# Minibinder design against the Godonkavirus minor tail protein

The target is the minor tail protein of Godonkavirus, possibly just one domain of it. Its site includes an exposed strand around Gly16, aromatic side chains such as Trp22 and Phe86, and many charged residues.

Target sequence: MYDCYNKDPDAVLDYGLEWDDWVIGGDTIVSSSWEVTGTDSSLVIDSDFQDVLTTGVWLSGGTVGSLYILTNHIETSAGREDDRSFSVYIVER

Starting binder, 67 residues: SNRTKIIIVPINADSEEEALEIAQKYAEKYRKKYGADVEYEVDYDNPPRYYKDTGKIAFSFVFIVYL

This is the structural model for those sequences.
Amino acid sequence: MYDCYNKDPDAVLDYGLEWDDWVIGGDTIVSSSWEVTGTDSSLVIDSDFQDVLTTGVWLSGGTVGSLYILTNHIETSAGREDDRSFSVYIVER
Amino acid sequence: SNRTKIIIVPINADSEEEALEIAQKYAEKYRKKYGADVEYEVDYDNPPRYYKDTGKIAFSFVFIVYL
């Protein structure tokens, strides 16, 4: 079962990762990408961003009662790759 | 609606207990940075993963900042 982070469909929220404790030893993030998976395409990544070792995404939309999974994939200057996922559940307020 | 910020942090540690100590420091950092209440919990979407290239385990935590 996924941990869910509630979102009102009218809200625009940012979600992010801080990689400071994983990307170590002078390594750096050289690429970052995001994907959304869910039962429909109504949850939209408005923008994504990277600030040194922080990666994130601004989200809008979503269908009430639907669950979406966002996955961030990074590559580092030392050639490491990793991904992290989180779940967004859309609720009416 | 109220604003929240979700921050996921993979923390290198030798045990979950050590990772929790580090997570507590992250929570205080965010409380100070945002001037806000912060809750955190183990990130079950990203279970602990061993990285052979570093010899470390990354324990993931999610921080919920109430702006």

All structures and outcomes here are computed, not measured, and each effect comes from comparing predicted interfaces. Each candidate modifies the parent sequence, meaning the best design so far. Residues belong to the binder unless marked as the target's.

## 1. Positions 44, 45 and 58

This candidate has asparagine in place of both Tyr44 and Asp45, and serine in place of Ala58. Loop residue Tyr44 touches target Asp3, Asp45 contacts target Tyr2, Asp3, Phe86 and Ser87, and Ala58 grazes target Trp22 and Arg84.

Compared with the parent sequence, it shows a predicted gain in affinity, and all three substitutions are kept. Asn44 adds a hydrogen bond to target Asp3, and Ser58 one to target Arg84, while Asn45 loses the bond to target Ser87. Removing a negative charge near target Asp3 may also help, but the contributions cannot be separated.

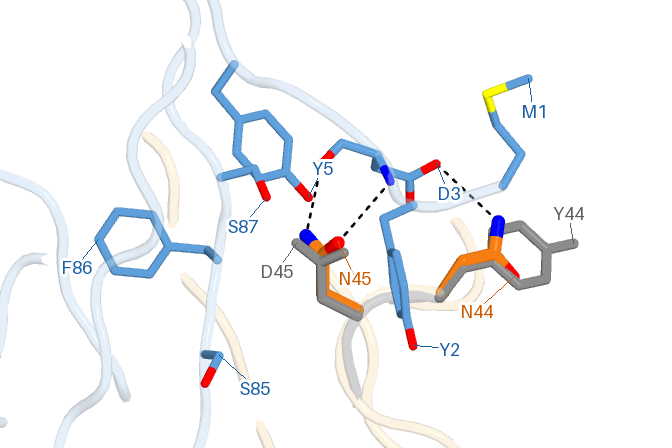
Asparagine at 44 and 45 near target Tyr2, Asp3 and Phe86, with old side chains gray, new ones orange and target residues blue. The close-ups each come from a single predicted structure, whose polar contacts are dashed; some don't hold up in repeat predictions, and the text doesn't count them.

## 2. Position 30

Phenylalanine goes in place of Tyr30, a helix residue that hydrogen-bonds to target Glu18 and lies against it.

Predicted binding proves superior, so Phe30 is carried forward. It makes no steady target contact, and Lys29 loses its salt bridge to target Glu18. However, Val9 now meets that glutamate and Tyr26 bonds to target Asp20, so losing the hydroxyl may let neighbors settle more favorably.

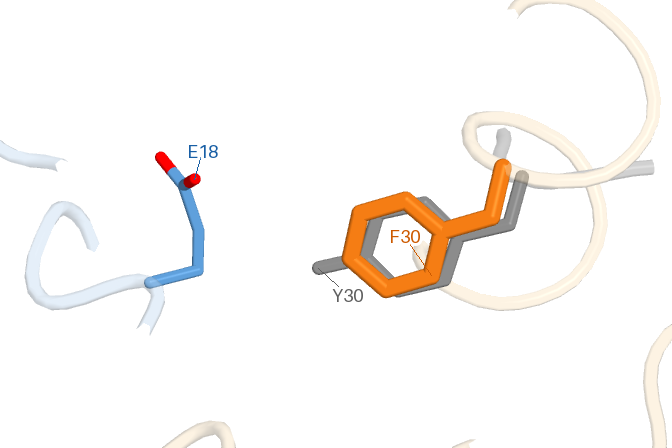
Phenylalanine in place of Tyr30, with target Glu18.

## 3. Position 10

The substitution is glutamate in place of Pro10, which nestles against target Trp19, Trp22 and Arg84.

Modelled binding deteriorates sharply, and the parent sequence stands. No reliable bound arrangement emerges. A charged, flexible side chain probably suits the tryptophans less well than proline's compact ring.

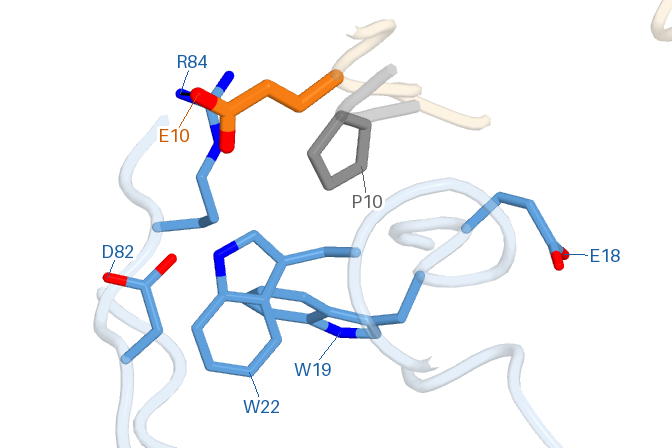
Glutamate in place of Pro10, with target Trp19, Trp22 and Arg84.

## 4. Position 10

Here leucine goes in place of Pro10, beside the same target tryptophans and arginine.

This variant is predicted to bind far less tightly, cannot be placed confidently on the target, and is dropped. Since leucine is nonpolar, charge alone seems not to be the issue: proline's shape or backbone constraint probably matters.

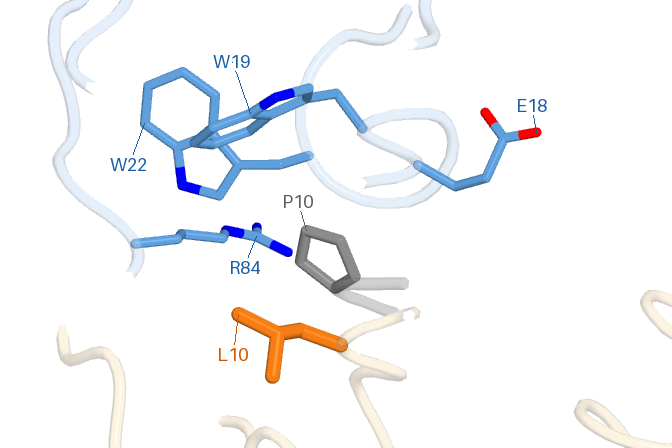
Leucine in place of Pro10, with target Trp19, Trp22 and Arg84.

## 5. Positions 1, 26, 29 and 51

The candidate carries valine in place of Ser1, asparagine in place of Tyr26, aspartate in place of Lys29 and histidine in place of Tyr51. Ser1 brushes target Arg93, Tyr26 contacts target Asp20 and Asp21, Lys29 pairs with target Asp20, and Tyr51 touches target Trp22 and Asp82.

Predicted binding is down steeply, with no dependable model of the complex, and nothing is kept. Charge reversal near target Asp20 and the loss of the tyrosines are plausible causes, neither tested alone.

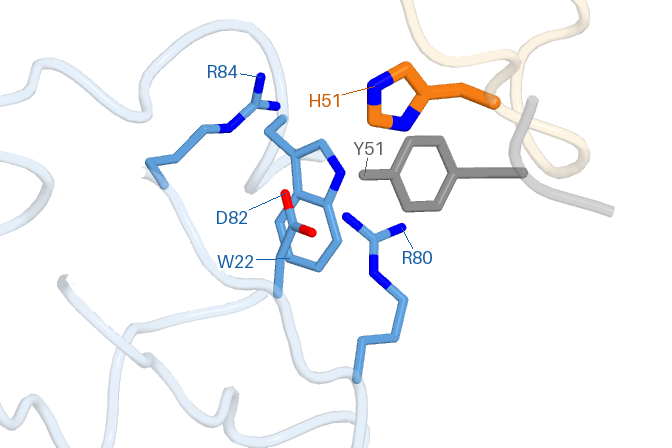
Histidine in place of Tyr51, with target Trp22, Asp82 and Arg84.

## 6. Positions 7, 42, 43 and 44

Threonine goes in place of Ile7, asparagine in place of Val42, tyrosine in place of Asp43 and tryptophan in place of Asn44. Ile7 skims target Gly16 and Glu18. The others lie near target Asp3, to which Asn44 hydrogen-bonds.

The candidate shows a predicted loss of affinity and is set aside. Thr7 gains contact with target Leu17 and Glu18, and Tyr43 with target Asp3, Phe86 and Ser87. Asn42 and Trp44 hold no steady contact, and Asn45 leaves target Tyr2 and Phe86. The loop's lost interactions may outweigh the new ones.

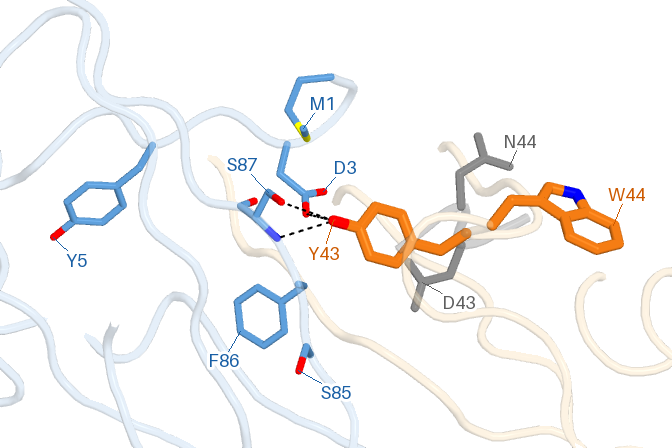
Tyrosine in place of Asp43 and tryptophan in place of Asn44, with target Asp3, Phe86 and Ser87.

## 7. Position 45

Proline goes in place of Asn45, which touches target Tyr2, Asp3 and Phe86 and bonds to that aspartate's backbone.

Computed binding is far inferior, so Asn45 stays. Pro45 merely rests against target Asp3, and Asn44 also loses its backbone hydrogen bond there. Proline cannot donate a hydrogen bond and probably distorts the loop.

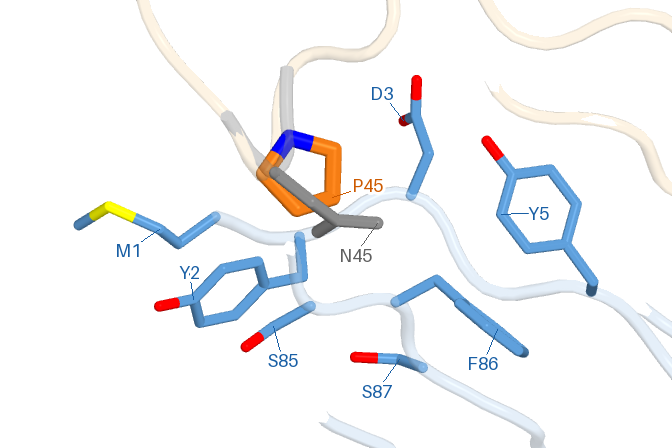
Proline in place of Asn45, with target Tyr2, Asp3 and Phe86.

## 8. Positions 6 and 33

This candidate has proline in place of Ile6 and arginine in place of Lys33. Ile6 lies against target Tyr5 and Tyr15 and pairs backbones with target Gly16. Lys33 has no lasting target contact.

Predicted binding worsens greatly, and the pair is rejected. With no trustworthy bound structure, neither substitution can be singled out.

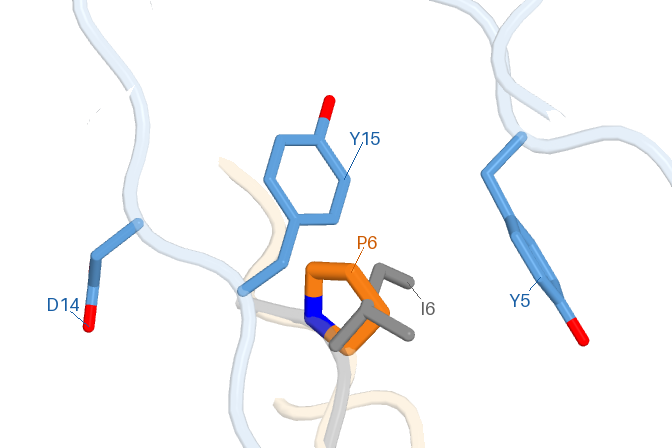
Proline in place of Ile6, overlaid on the parent's pose, with target Tyr5, Asp14 and Tyr15.

## 9. Positions 10 and 46

Phenylalanine goes in place of Pro10, by the target tryptophans, and tyrosine in place of Asn46, which touches target Arg84 and bonds to the target Ser85 backbone.

The variant is expected to bind much less tightly, its position is uncertain, and the parent sequence remains. This fits the earlier need for Pro10, although Tyr46 may contribute.

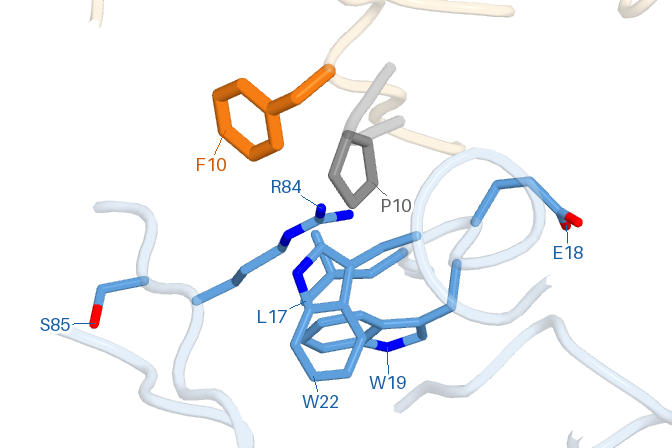
Phenylalanine in place of Pro10, with target Trp19, Trp22 and Arg84.

## 10. Positions 6 and 22

Proline in place of Ile6, beside target Tyr5, Tyr15 and Gly16, now comes with lysine in place of Ile22, which only grazes target Asp21.

Predicted binding is up, and both are kept. Lys22 forms a salt bridge with target Asp21, a likely benefit, and Ile64 reaches target Tyr5. Pro6 retains isoleucine's contacts, including the backbone hydrogen bond, presumably through its carbonyl. Proline is therefore tolerated here, and candidate 8 may reflect Arg33 or the absence of Lys22.

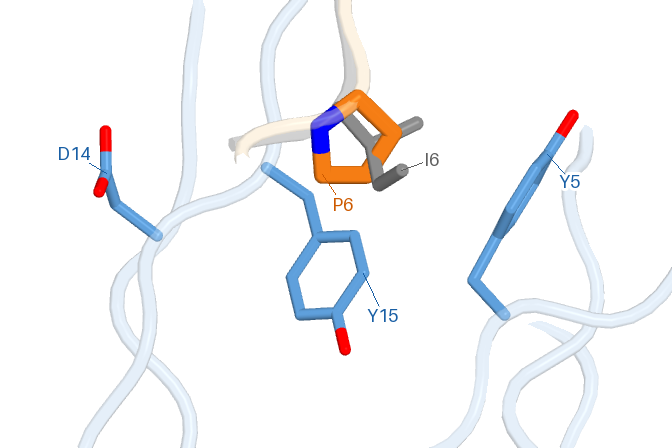
Proline in place of Ile6, with target Tyr5, Asp14 and Tyr15.

## 11. Positions 45 and 53

Lysine goes in place of Asn45, which contacts target Phe86 and the target Asp3 backbone, and tryptophan in place of Asp53, the salt-bridge partner of target Arg80.

The binder shows a large predicted loss of affinity, lacks a convincing bound model, and is discarded. Losing either polar interaction could be responsible.

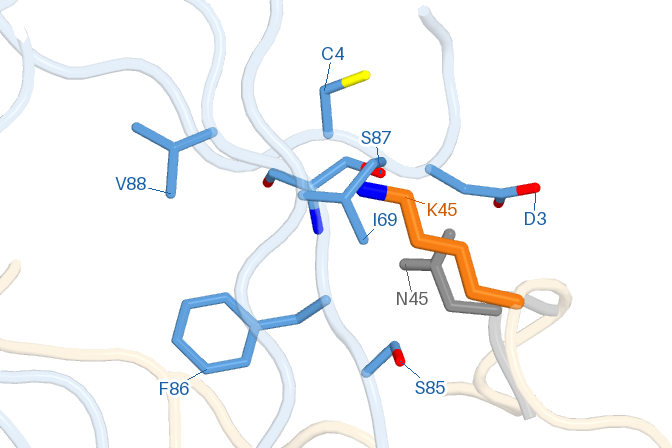
Lysine in place of Asn45, overlaid on the parent's pose, with target Asp3, Phe86 and Ser87.

## 12. Position 15

Threonine goes in place of Ser15, a loop residue with no consistent target contact.

Predicted binding is essentially indistinguishable, and Ser15 stays. Thr15 also remains off the interface, which probably explains the indifference.

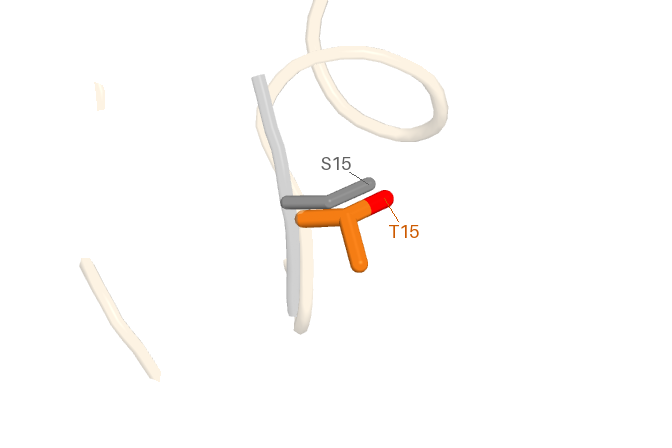
Threonine in place of Ser15, with no target residue close enough to draw.

## 13. Position 12

Threonine goes in place of Asn12, which hydrogen-bonds to target Asp21 and touches target Trp22.

Modelled binding holds about steady, and the parent sequence is unchanged. Thr12 preserves the hydrogen bonding but loses the tryptophan contact, suggesting that this contact adds little.

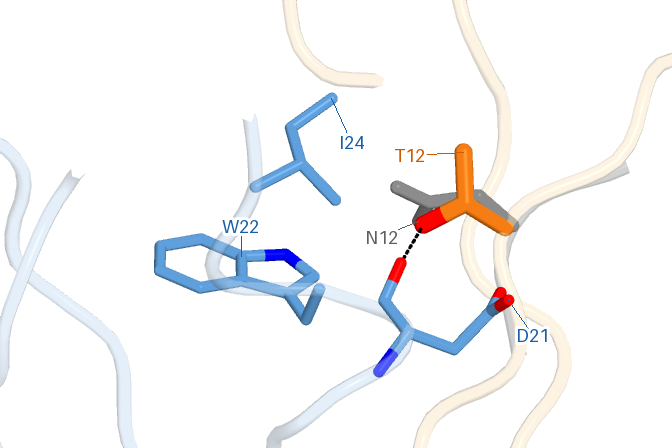
Threonine in place of Asn12, with target Asp21, Trp22 and Ile24.

## 14. Positions 26 and 44

Valine goes in place of Tyr26, which covers target Asp20 and Asp21, and glutamine in place of Asn44, which bonds to target Asp3.

The variant is predicted to bind far more weakly, has no well-defined placement, and is not kept. Valine lacks tyrosine's reach and hydroxyl, and glutamine may be too long for the loop. Either could account for the drop.

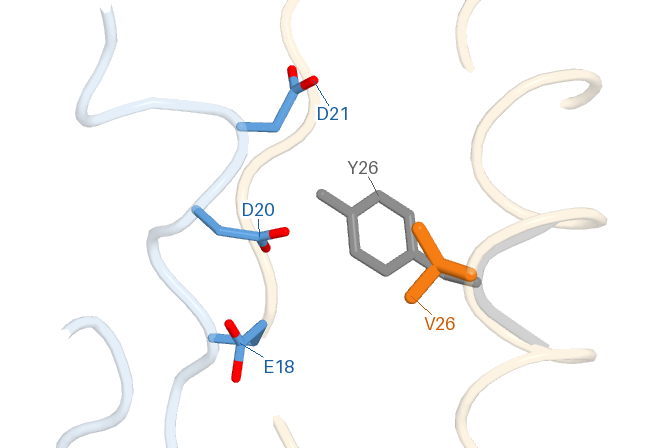
Valine in place of Tyr26, overlaid on the parent's pose, with target Glu18, Asp20 and Asp21.

## 15. Positions 3, 4, 8 and 62

The candidate has tyrosine in place of Arg3, glutamate in place of Thr4, leucine in place of Ile8 and isoleucine in place of Val62. Arg3 and Thr4 make no steady target contact. Ile8 pairs backbones with target Gly16 and Glu18 and touches target Leu17 and Phe86. Val62 meets target Tyr5.

Computed binding is up, and all four are adopted. Tyr3 stays clear of the target, Glu4 hydrogen-bonds to target Tyr5, and Ile62 shifts to target Tyr2. Leu8 keeps the strand pairing and trades target Phe86 for target Arg84. The added bond and repacking may both help.

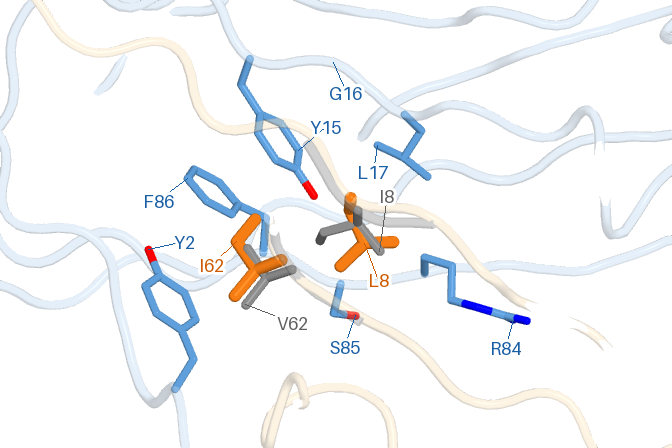
Leucine in place of Ile8 and isoleucine in place of Val62, with target Tyr2, Leu17, Arg84 and Phe86.

## 16. Position 49

Lysine goes in place of Arg49, which forms a salt bridge with target Asp82 but sits near the like charge of target Arg84.

The binder shows a predicted gain in affinity, and Lys49 is kept. It only brushes target Asp82, while Asp53 gains packing against target Arg80. Relief from repulsion may outweigh the lost salt bridge.

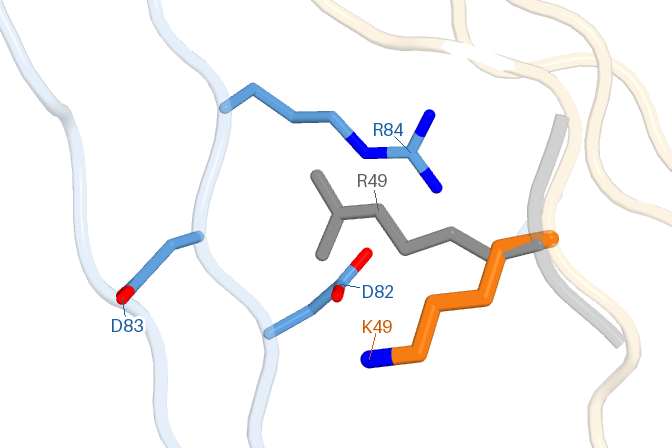
Lysine in place of Arg49, with target Asp82, Asp83 and Arg84.

## What the predictions favor

Candidate 16 is the best overall, with a confidently modelled interface and predicted binding far better than the starting design's.

Final sequence: SNYEKPILVPINADSEEEALEKAQKYAEKFRKKYGADVEYEVDNNNPPKYYKDTGKISFSFIFIVYL

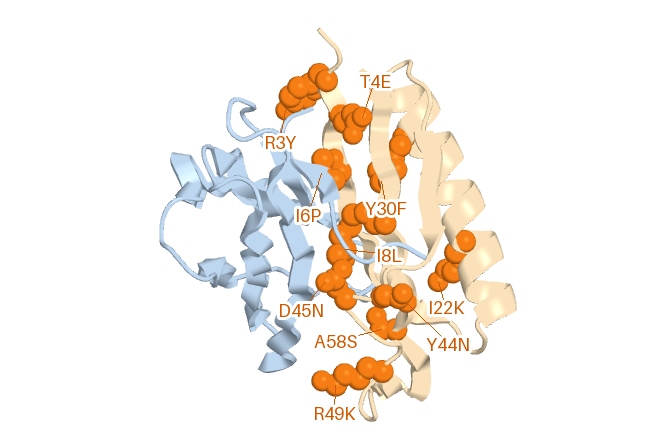
The final complex, with the target pale blue, the binder pale orange and side chains that differ from the start as orange spheres.

The predictions favor a binder strand that pairs with target Gly16 and Glu18, with nonpolar side chains at 6 and 8 and proline at 10 against target Trp19 and Trp22. They favor asparagines at 44 and 45 beside target Asp3, phenylalanine over tyrosine at 30, and lysine over arginine at 49.

Around this core, the favored design matches charges: Lys22 and Lys29 face target Asp21 and Asp20, and Asp53 faces target Arg80. Tyr26 and Tyr51 combine packing with hydrogen bonds, and Ser58 bonds to target Arg84. Support for these is less direct, since none is varied alone. Positions 12 and 15 tolerate threonine.

The clearest things to avoid are replacing Pro10 and putting proline at 45. Longer side chains at 44 or 45 and removal of Tyr26 also look unfavorable, though they appear only in combinations.